Side-chain replacements in a minibinder against a Brachyspira leucine-rich repeat protein

The target is a leucine-rich repeat domain-containing protein from Brachyspira pilosicoli, possibly just one domain of it: MTEIVDNSFYGNKYLYSVKLPDTLTSIGNNAFADAKKLISINFPASLSKIGEGAFLSCTSLENVDLKDTKITVLNKQVFSDCSSLTKIVFLVIVYH

The starting design is a 91-residue minibinder: EEEEEEEEEEEEVRYIVEIYIPPNKSYVINIIFKLLTGQPKDEELKDPLQIRRYFKERIKRVRRFLKEKGIPVEFRVKGNGKFKKYRIELE

The predicted pose of the binder on its target:
């Protein structure tokens, strides 16, 4: 699996912990939007894109760790209304 | 034969940024990320001192934004082995 398409888990009520496959390169727009039971998710090193609103209103999501990914841009509203989100880790690279 | 003294590689400088925010303030994450990472790459930062100065200026912009919003945020930055703490106090 290299891609989670748009809206794949929109409004999901059953996932509370997700480990994404190591082959995944992209997460689509709103893929986990309104996944209100989601507490934790692990992002793979191959991930280079998270779509707009991918985790919009994940109200139980507590931590996000992007430091080991290839993410260089956060699209609009990726973590908007993540009301329980209190810790984020990411990598900043200054080139040249 | 003399050995060449090699300068430290100037490929890139990597910073791990840990951000601690209050509940219900996740909207600041995109803004902080953009302030720290969204640069044009046409500027030449070949001097390691220039690279570190550039990142320090970005940190100052983040601190100013958070202070203006009155949002208590702690973040820790690790580059090349040591964390520095940055905390914004509410007025």
């Amino acid at each position: 699996m290299t891609e989670i398409v748009d809206n794949s888990f929109y409004g999901n009520k059953y996932l509370y912990s997700v480990k994404l496959p190591d082959t995944l390169t992209s997460i689509g727009n709103n893929a986990f939007a309104d996944a209100k039971k989601l507490i934790s998710i692990n992002f793979p090193a191959s991930l280079s894109k998270i779509g707009e609103g991918a985790f919009l209103s994940c109200t139980s999501l507590e931590n996000v760790d992007l430091k080991d990914t290839k993410i260089t841009v956060l699209n609009k509203q990726v973590f908007s209304d993540c009301s329980s989100l209190t810790k984020i880790v990411f990598l900043v690279i200054v080139y040249h | 034969e003399e050995e060449e003294e090699e300068e430290e590689e100037e490929e890139e400088v990597r910073y791990i940024v840990e951000i601690y925010i209050p509940p219900n303030k996740s909207y600041v994450i995109n803004i902080i990320f953009k302030l720290l990472t969204g640069q044009p790459k046409d500027e030449e930062l070949k001097d390691p001192l220039q690279i570190r100065r550039y990142f320090k200026e970005r940190i100052k912009r983040v601190r100013r934004f958070l202070k203006e919003k009155g949002i208590p945020v702690e973040f820790r930055v690790k580059g090349n082995g040591k964390f520095k703490k940055y905390r914004i106090e509410l007025e």

The site is the target's largely hydrophobic C-terminal end. The binder's first strand pairs with the target strand from Ile88 to Val94, its first helix covers Leu74, Phe79, Leu85 and Phe90, and its second reaches Val92, Val94 and His96. Throughout, residues numbered 67 or higher are the target's, and lower numbers are the binder's. All structures and binding effects here are computed, and none is measured.

The first variant makes Y15V and K46Y. Tyr15 pairs with the backbone of Val92 and rests on Val94, while Lys46 grazes His96. Modelled binding holds steady, so the starting design stays. Val15 keeps the pairing but loses Val94, and Tyr46 finds Tyr95, perhaps an even trade.

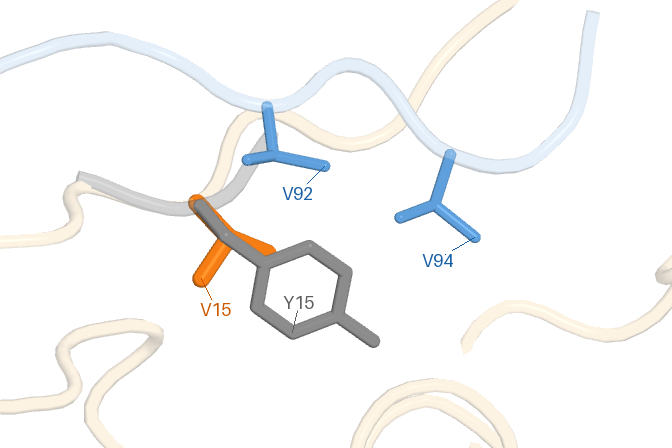
Y15V beside target Val92 and Val94, with the old side chain gray, the new one orange and target residues blue. The close-ups each come from a single predicted structure, whose polar contacts are dashed; only those that persist from model to model count as bonds in the text.

Next come R14L and F33L. Arg14 lies against Leu91 and Ile93, and Phe33 spans Thr72, Val73, Leu74 and Phe90. The prediction is sharply reduced binding. Leu14 keeps its partners, Leu33 loses Thr72 and Val73, and Glu11 stops pairing with His96. The missing ring may matter, but neither replacement is isolated.

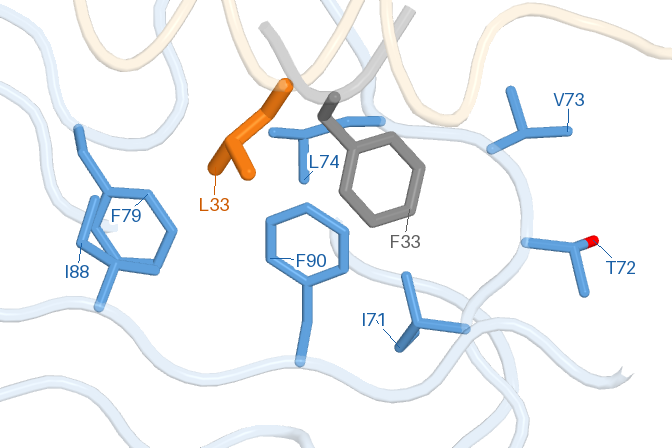
F33L among target Thr72, Val73, Leu74 and Phe90.

I19L, F33M and T37I alter Ile19, which pairs with Ile88 and touches Phe90, along with Phe33 and Thr37, which sits on Val92. The model leaves affinity about where it was, and nothing is kept. Met33 also loses Thr72 and Val73, but Ile37 picks up Thr72 and Leu19 packs against Ile88, possibly compensating.

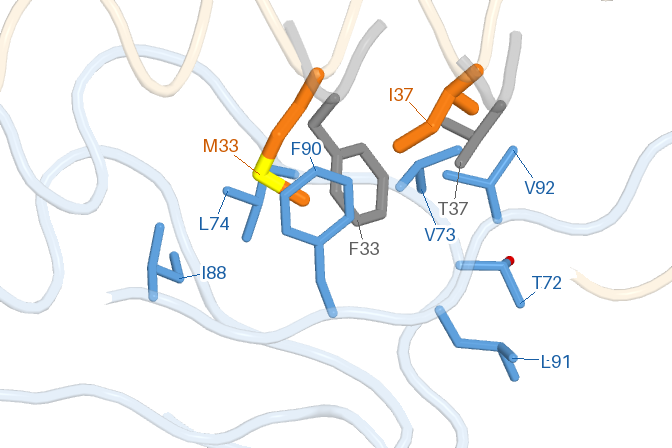
F33M and T37I near target Thr72, Leu74, Phe90 and Val92.

R14I and Y54F change the arginine over Leu91 and Ile93 and a tyrosine that skims Val94. Computed binding drops. Phe54 settles onto Val94, but Ile14 misses Ile93, which may need a longer side chain.

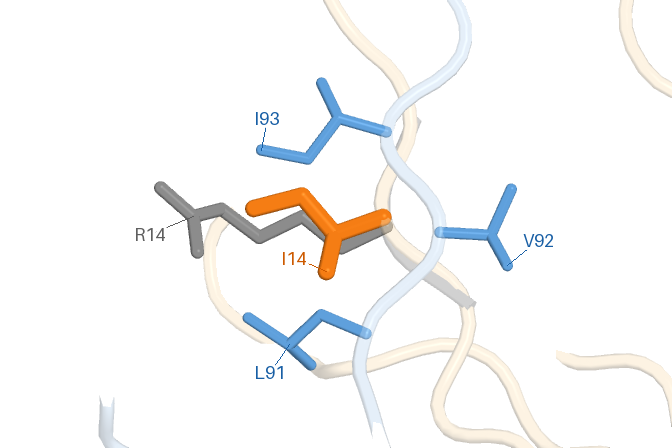
R14I beside target Leu91 and Ile93.

Y15R, I16L and V17S take consecutive strand positions: Tyr15 on Val94, Ile16 on Lys67 and Val17 on Phe90. Predicted binding is far weaker, and the model cannot place the binder reliably. With no contacts to read, I can only suspect that polar side chains at 15 and 17 suit this greasy surface poorly.

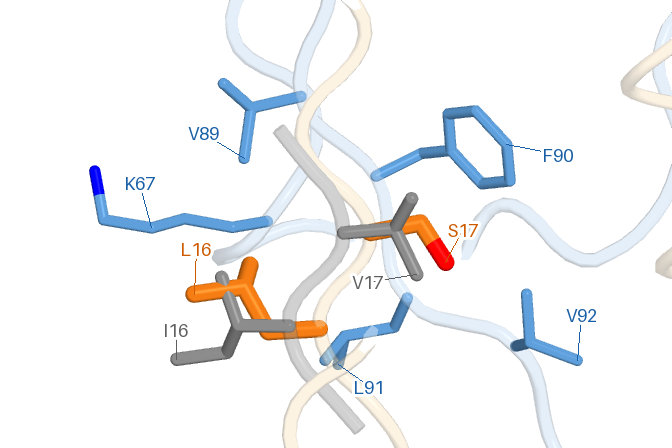
V17S and I16L with target Lys67, Phe90 and Val92.

E12K and I51M replace Glu12, against Ile93 and Tyr95, and Ile51, against Val94 and His96. The model suggests little change in affinity, and the starting design stands. Lys12 keeps the same neighbours, probably through its aliphatic stem. Met51 adds Tyr95, while Tyr15 slips off Val94.

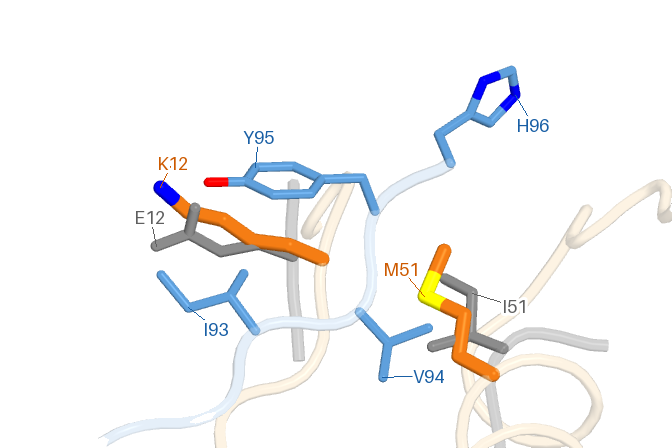
E12K and I51M around target Ile93, Val94, Tyr95 and His96.

Y15H, E18S and I29Y affect Tyr15 on Val94, Glu18 on Val89, and Ile29 among Phe79, Leu85 and Ile88. Modelled binding falls steeply, with no trustworthy pose. Tyrosine could crowd the hollow that Ile29 fills, though the other replacements may contribute.

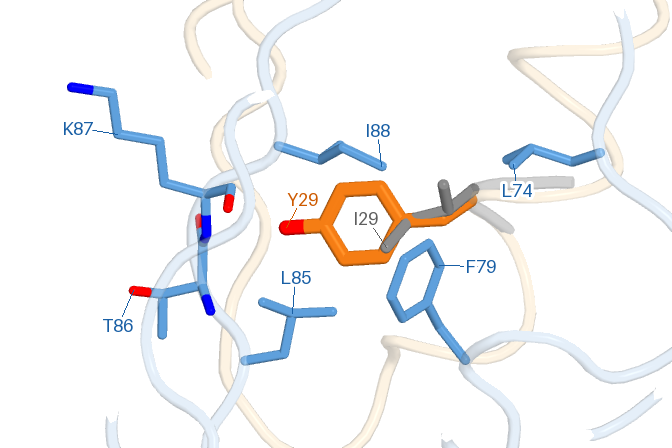
I29Y with target Phe79, Leu85 and Ile88.

Y15F, Y27D and N30P change Tyr15 again, Tyr27, which has no steady partner, and Asn30, which touches Leu74 and hydrogen-bonds to the Asn75 backbone. The prediction is enhanced binding, making this the best design so far. Phe15 retains tyrosine's contacts, Asp27 hydrogen-bonds to Ser80, and Pro30 keeps Leu74 without the Asn75 bond. Ser26 gains Phe79 and Phe33 gains Ile71, so the helix may seat better, but the credit belongs to the set.

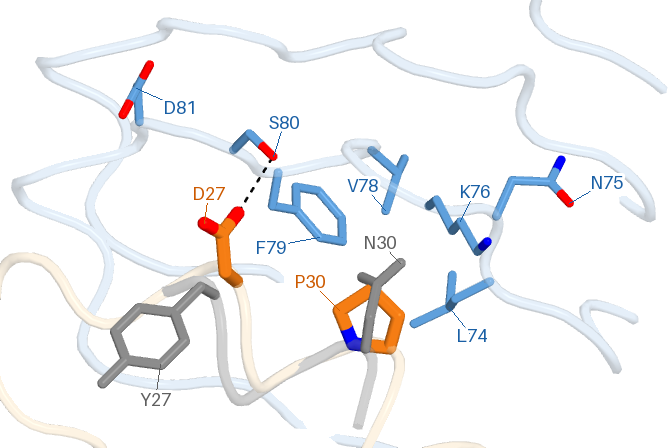
N30P and Y27D near target Leu74, Asn75 and Ser80.

On that background, P40F and D47S replace loop residues: Pro40 brushes Val94, and Asp47 holds no lasting contact. The model puts affinity higher than before, and both are carried into the new best design so far. Phe40 packs against Val94, while Ser47 only grazes His96. Added hydrophobic cover plausibly outweighs Gln39 losing its hydrogen bonds to the Ile93 and Tyr95 backbone.

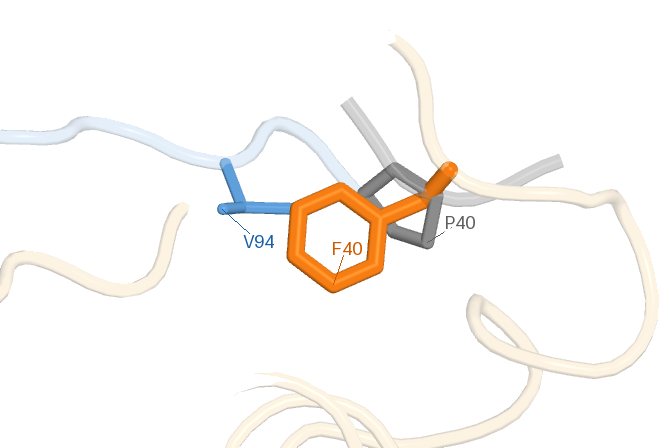
P40F beside target Val94.

I16V, I21A and F55W involve Ile16 on Lys67, Phe55 on Val92, and Ile21, which pairs with Thr86 and packs against Leu85, Thr86 and Ile88. Computed binding drops a long way. Trp55 keeps Val92, but Val16 leaves Lys67 and Ala21 retains only its backbone bond. Shortening these side chains probably strips useful packing.

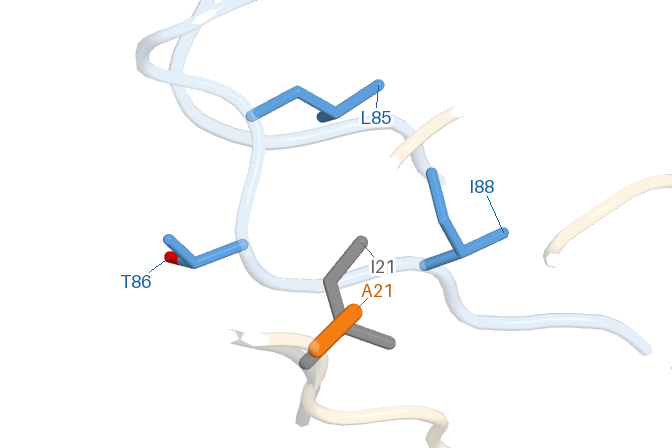
I21A by target Leu85, Thr86 and Ile88.

E6S and V13N change Glu6, which has no regular partner, and Val13, which pairs with Val94. The predicted result is reduced binding. Ser6 stays free and Asn13 adds a hydrogen bond to the Val94 backbone, yet Glu11 loses His96 and Glu12 loses Ile93 and Tyr95. Asparagine, a poorer strand former, may fray this end.

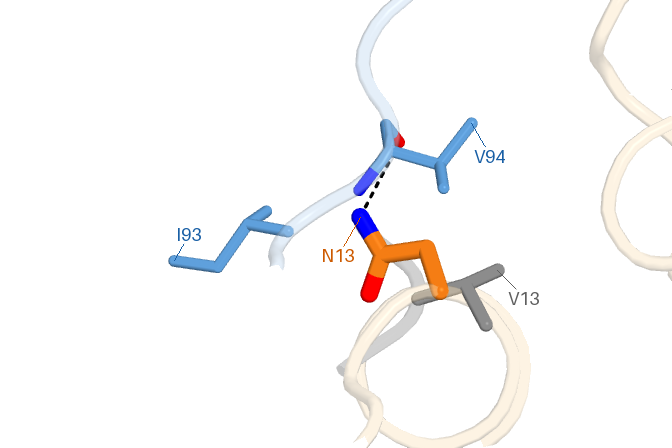
V13N next to target Ile93 and Val94.

E10D, E12Y and L45N replace Glu10 and Leu45, both hydrogen-bonded to His96 through their backbones, and Glu12 on Ile93 and Tyr95. The model suggests lower affinity. Asp10 and Tyr12 preserve their contacts, but Asn45 releases His96 and Arg14 leaves Ile93. Leucine may help position its loop.

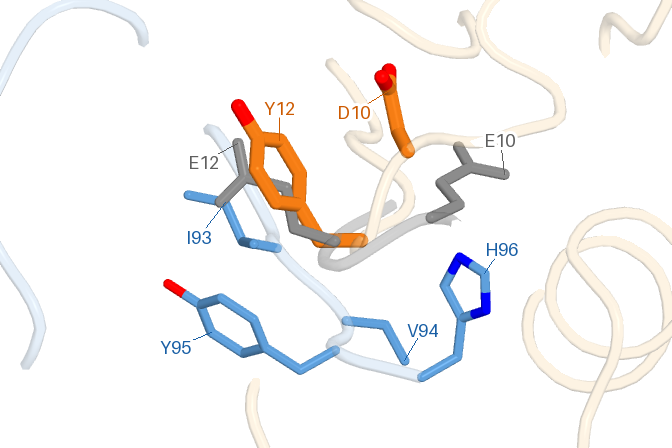
E12Y and E10D near target Ile93, Tyr95 and His96.

F33W, F40I and F55M exchange the phenylalanines lying on the Ile71 to Leu74 stretch and Phe90, on Val94, and on Val92, respectively. Binding falls heavily in the model. Met55 keeps Val92, Ile40 loses Val94 and Trp33 loses Val73. Ile29 and Pro30 also shed contacts, as if the larger ring nudges the helix away.

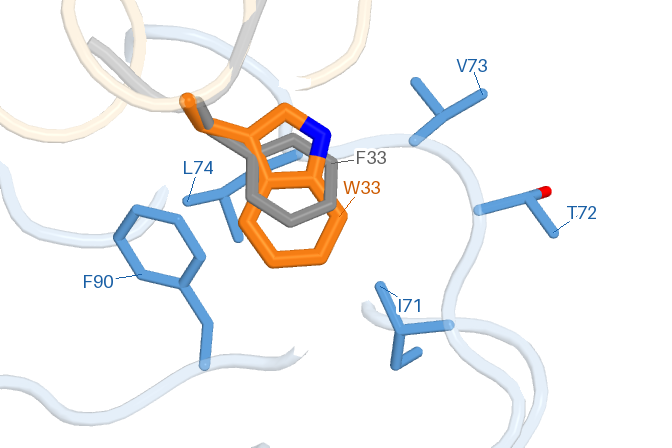
F33W against target Ile71, Thr72, Val73, Leu74 and Phe90.

I16L, L36M and K46I alter Ile16 on Lys67, and Leu36 and Lys46, which skim Val92 and His96 respectively. The prediction is weaker binding. Leu16 adds Leu91, Met36 reaches Phe90, and Ile46 remains marginal. However, Phe15 loses Val94, Ile21 loses Leu85 and Thr37 moves from Val92 to Phe90, so the new packing may displace better packing.

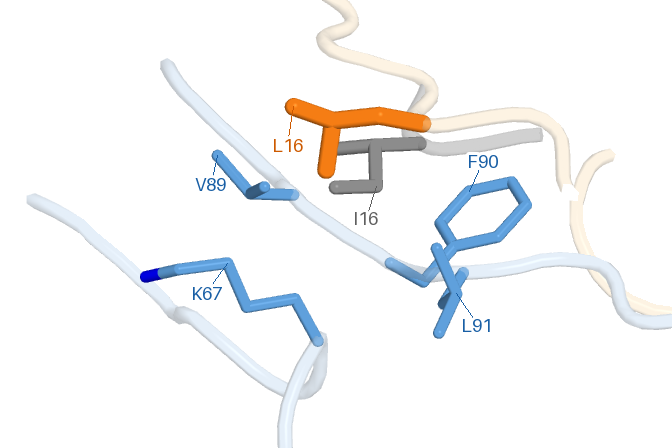
I16L with target Lys67 and Leu91.

F15Y, F33I and L45F revisit Phe15 on Val94, Phe33 on its broad patch, and Leu45 at His96. Modelled affinity ends up lower. Tyr15 and Phe45 keep their contacts, but Ile33 holds only Leu74 and Phe90, and Asp27 nears the like-charged Asp81. Either effect could be costly.

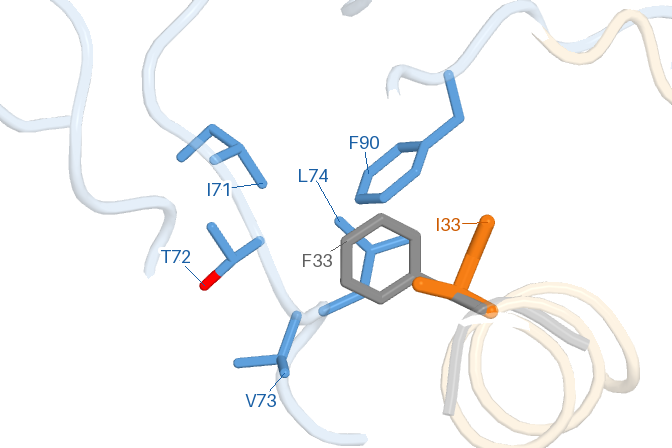
F33I facing target Ile71, Thr72, Val73, Leu74 and Phe90.

I21F and T37I replace Ile21, against Leu85, Thr86 and Ile88, and Thr37 on Val92. Computed binding declines. Phe21 keeps those neighbours and adds Lys87, while Ile37 only brushes Thr72 and Val92. The contacts give no clear explanation.

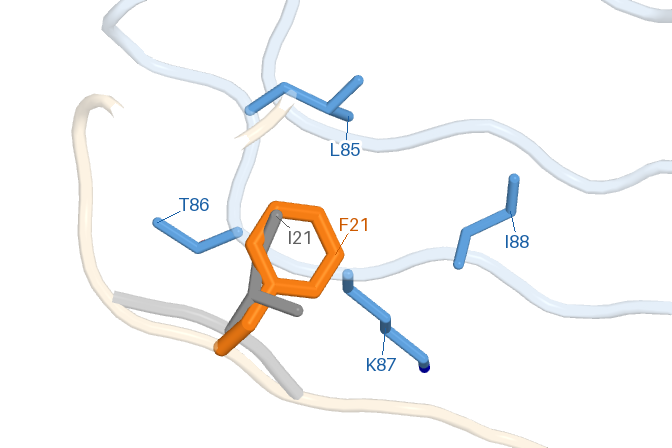
I21F beside target Leu85, Thr86, Lys87 and Ile88.

I32Y and K46L change residues that only graze Phe90 and His96, respectively. The model predicts much weaker binding. Neither new side chain holds a contact, and elsewhere Pro23 leaves Thr86 and Asn24 stops pairing with Ser83. The effect is probably indirect, perhaps through the binder's own packing.

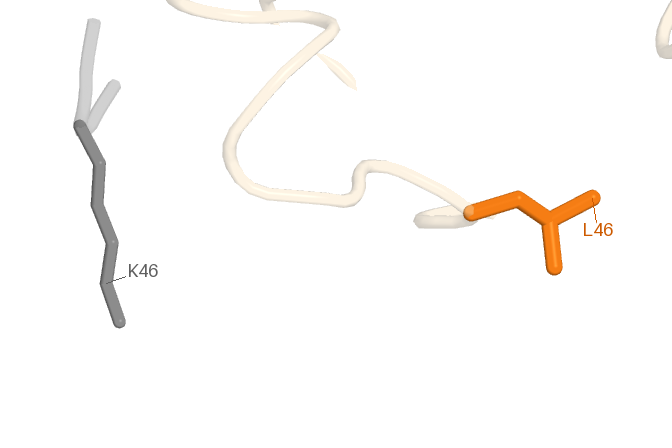
K46L, with the old binder laid onto the new pose and no target residue close enough to draw.

F15A, I21T and L36F alter Phe15 on Val94, Ile21 at the Leu85 patch, and Leu36 at the edge of Val92. Predicted affinity is far lower than before. Phe36 gains Phe90 and Val92, but Ala15 loses Val94, Thr21 loses Leu85 and Ile88, and Asn24 unpairs from Ser83. Backbone bonds survive at 15 and 21, suggesting that pairing needs side-chain support.

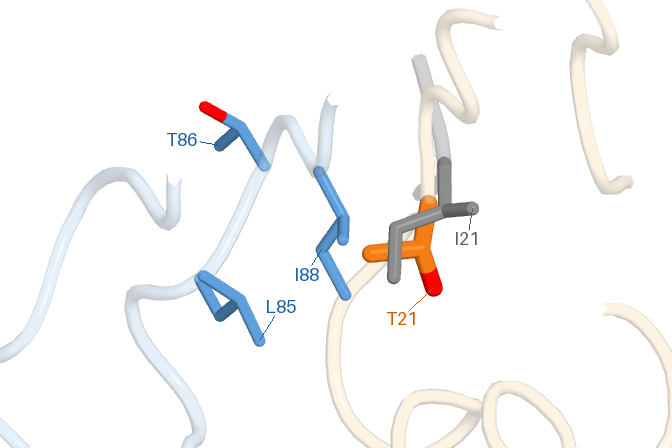
I21T near target Leu85, Thr86 and Ile88.

E10K and E12K reverse the charges of Glu10, backbone-bonded to His96, and Glu12, on Ile93 and Tyr95. Modelled binding is about level, and neither is kept. Lys10 loses the bond and Arg14 leaves Ile93, while Lys12 packs as glutamate does. Charge seems to matter little here.

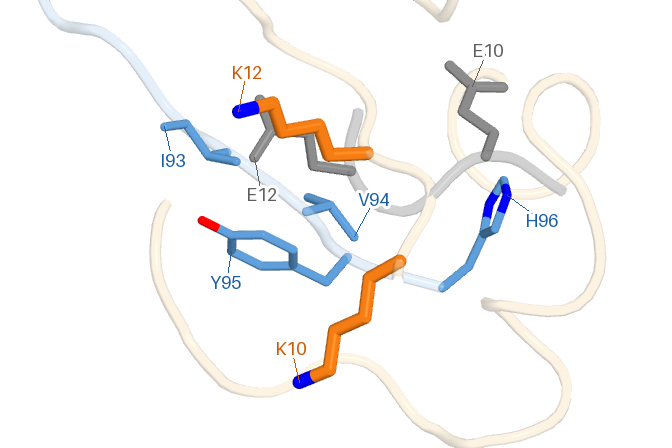
E10K and E12K around target Ile93, Tyr95 and His96.

The best design overall carries Y15F, Y27D, N30P, P40F and D47S. Its modelled interface is confident, and its predicted binding is far better than the start's: EEEEEEEEEEEEVRFIVEIYIPPNKSDVIPIIFKLLTGQFKDEELKSPLQIRRYFKERIKRVRRFLKEKGIPVEFRVKGNGKFKKYRIELE

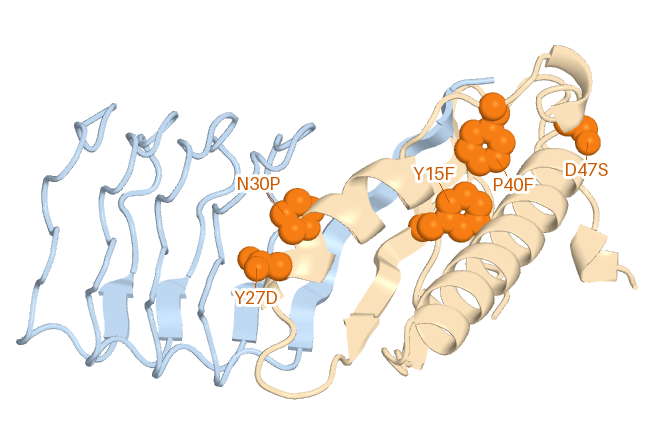
The final complex, with the target pale blue, the binder pale orange and side chains that differ from the start as orange spheres.

For this target, the predictions favor a paired strand with hydrophobic support. Binder positions 13, 15, 17, 19 and 21 bond to the backbone from Val94 down to Thr86, and Asn24 pairs with Ser83. The preferred side chains are aromatic at 15 and aliphatic at the other strand-pairing positions through Ile21. Ile29 covers Phe79, Leu85 and Ile88, Phe33 spans Ile71 to Leu74 and Phe90, and Phe40, Ile51 and Phe55 cover Val92 and Val94. Asp27, bonded to Ser80, and Pro30 are favored as part of a set, while positions 10 and 12 tolerate either charge.

The predictions argue against small or polar residues on the strand's hydrophobic face and extra bulk at 21, 29, 32 or 33, and they give no reason to give up the ring at 33. Since every variant combines replacements, these preferences remain inferences, and a new contact is worth judging by what it displaces elsewhere.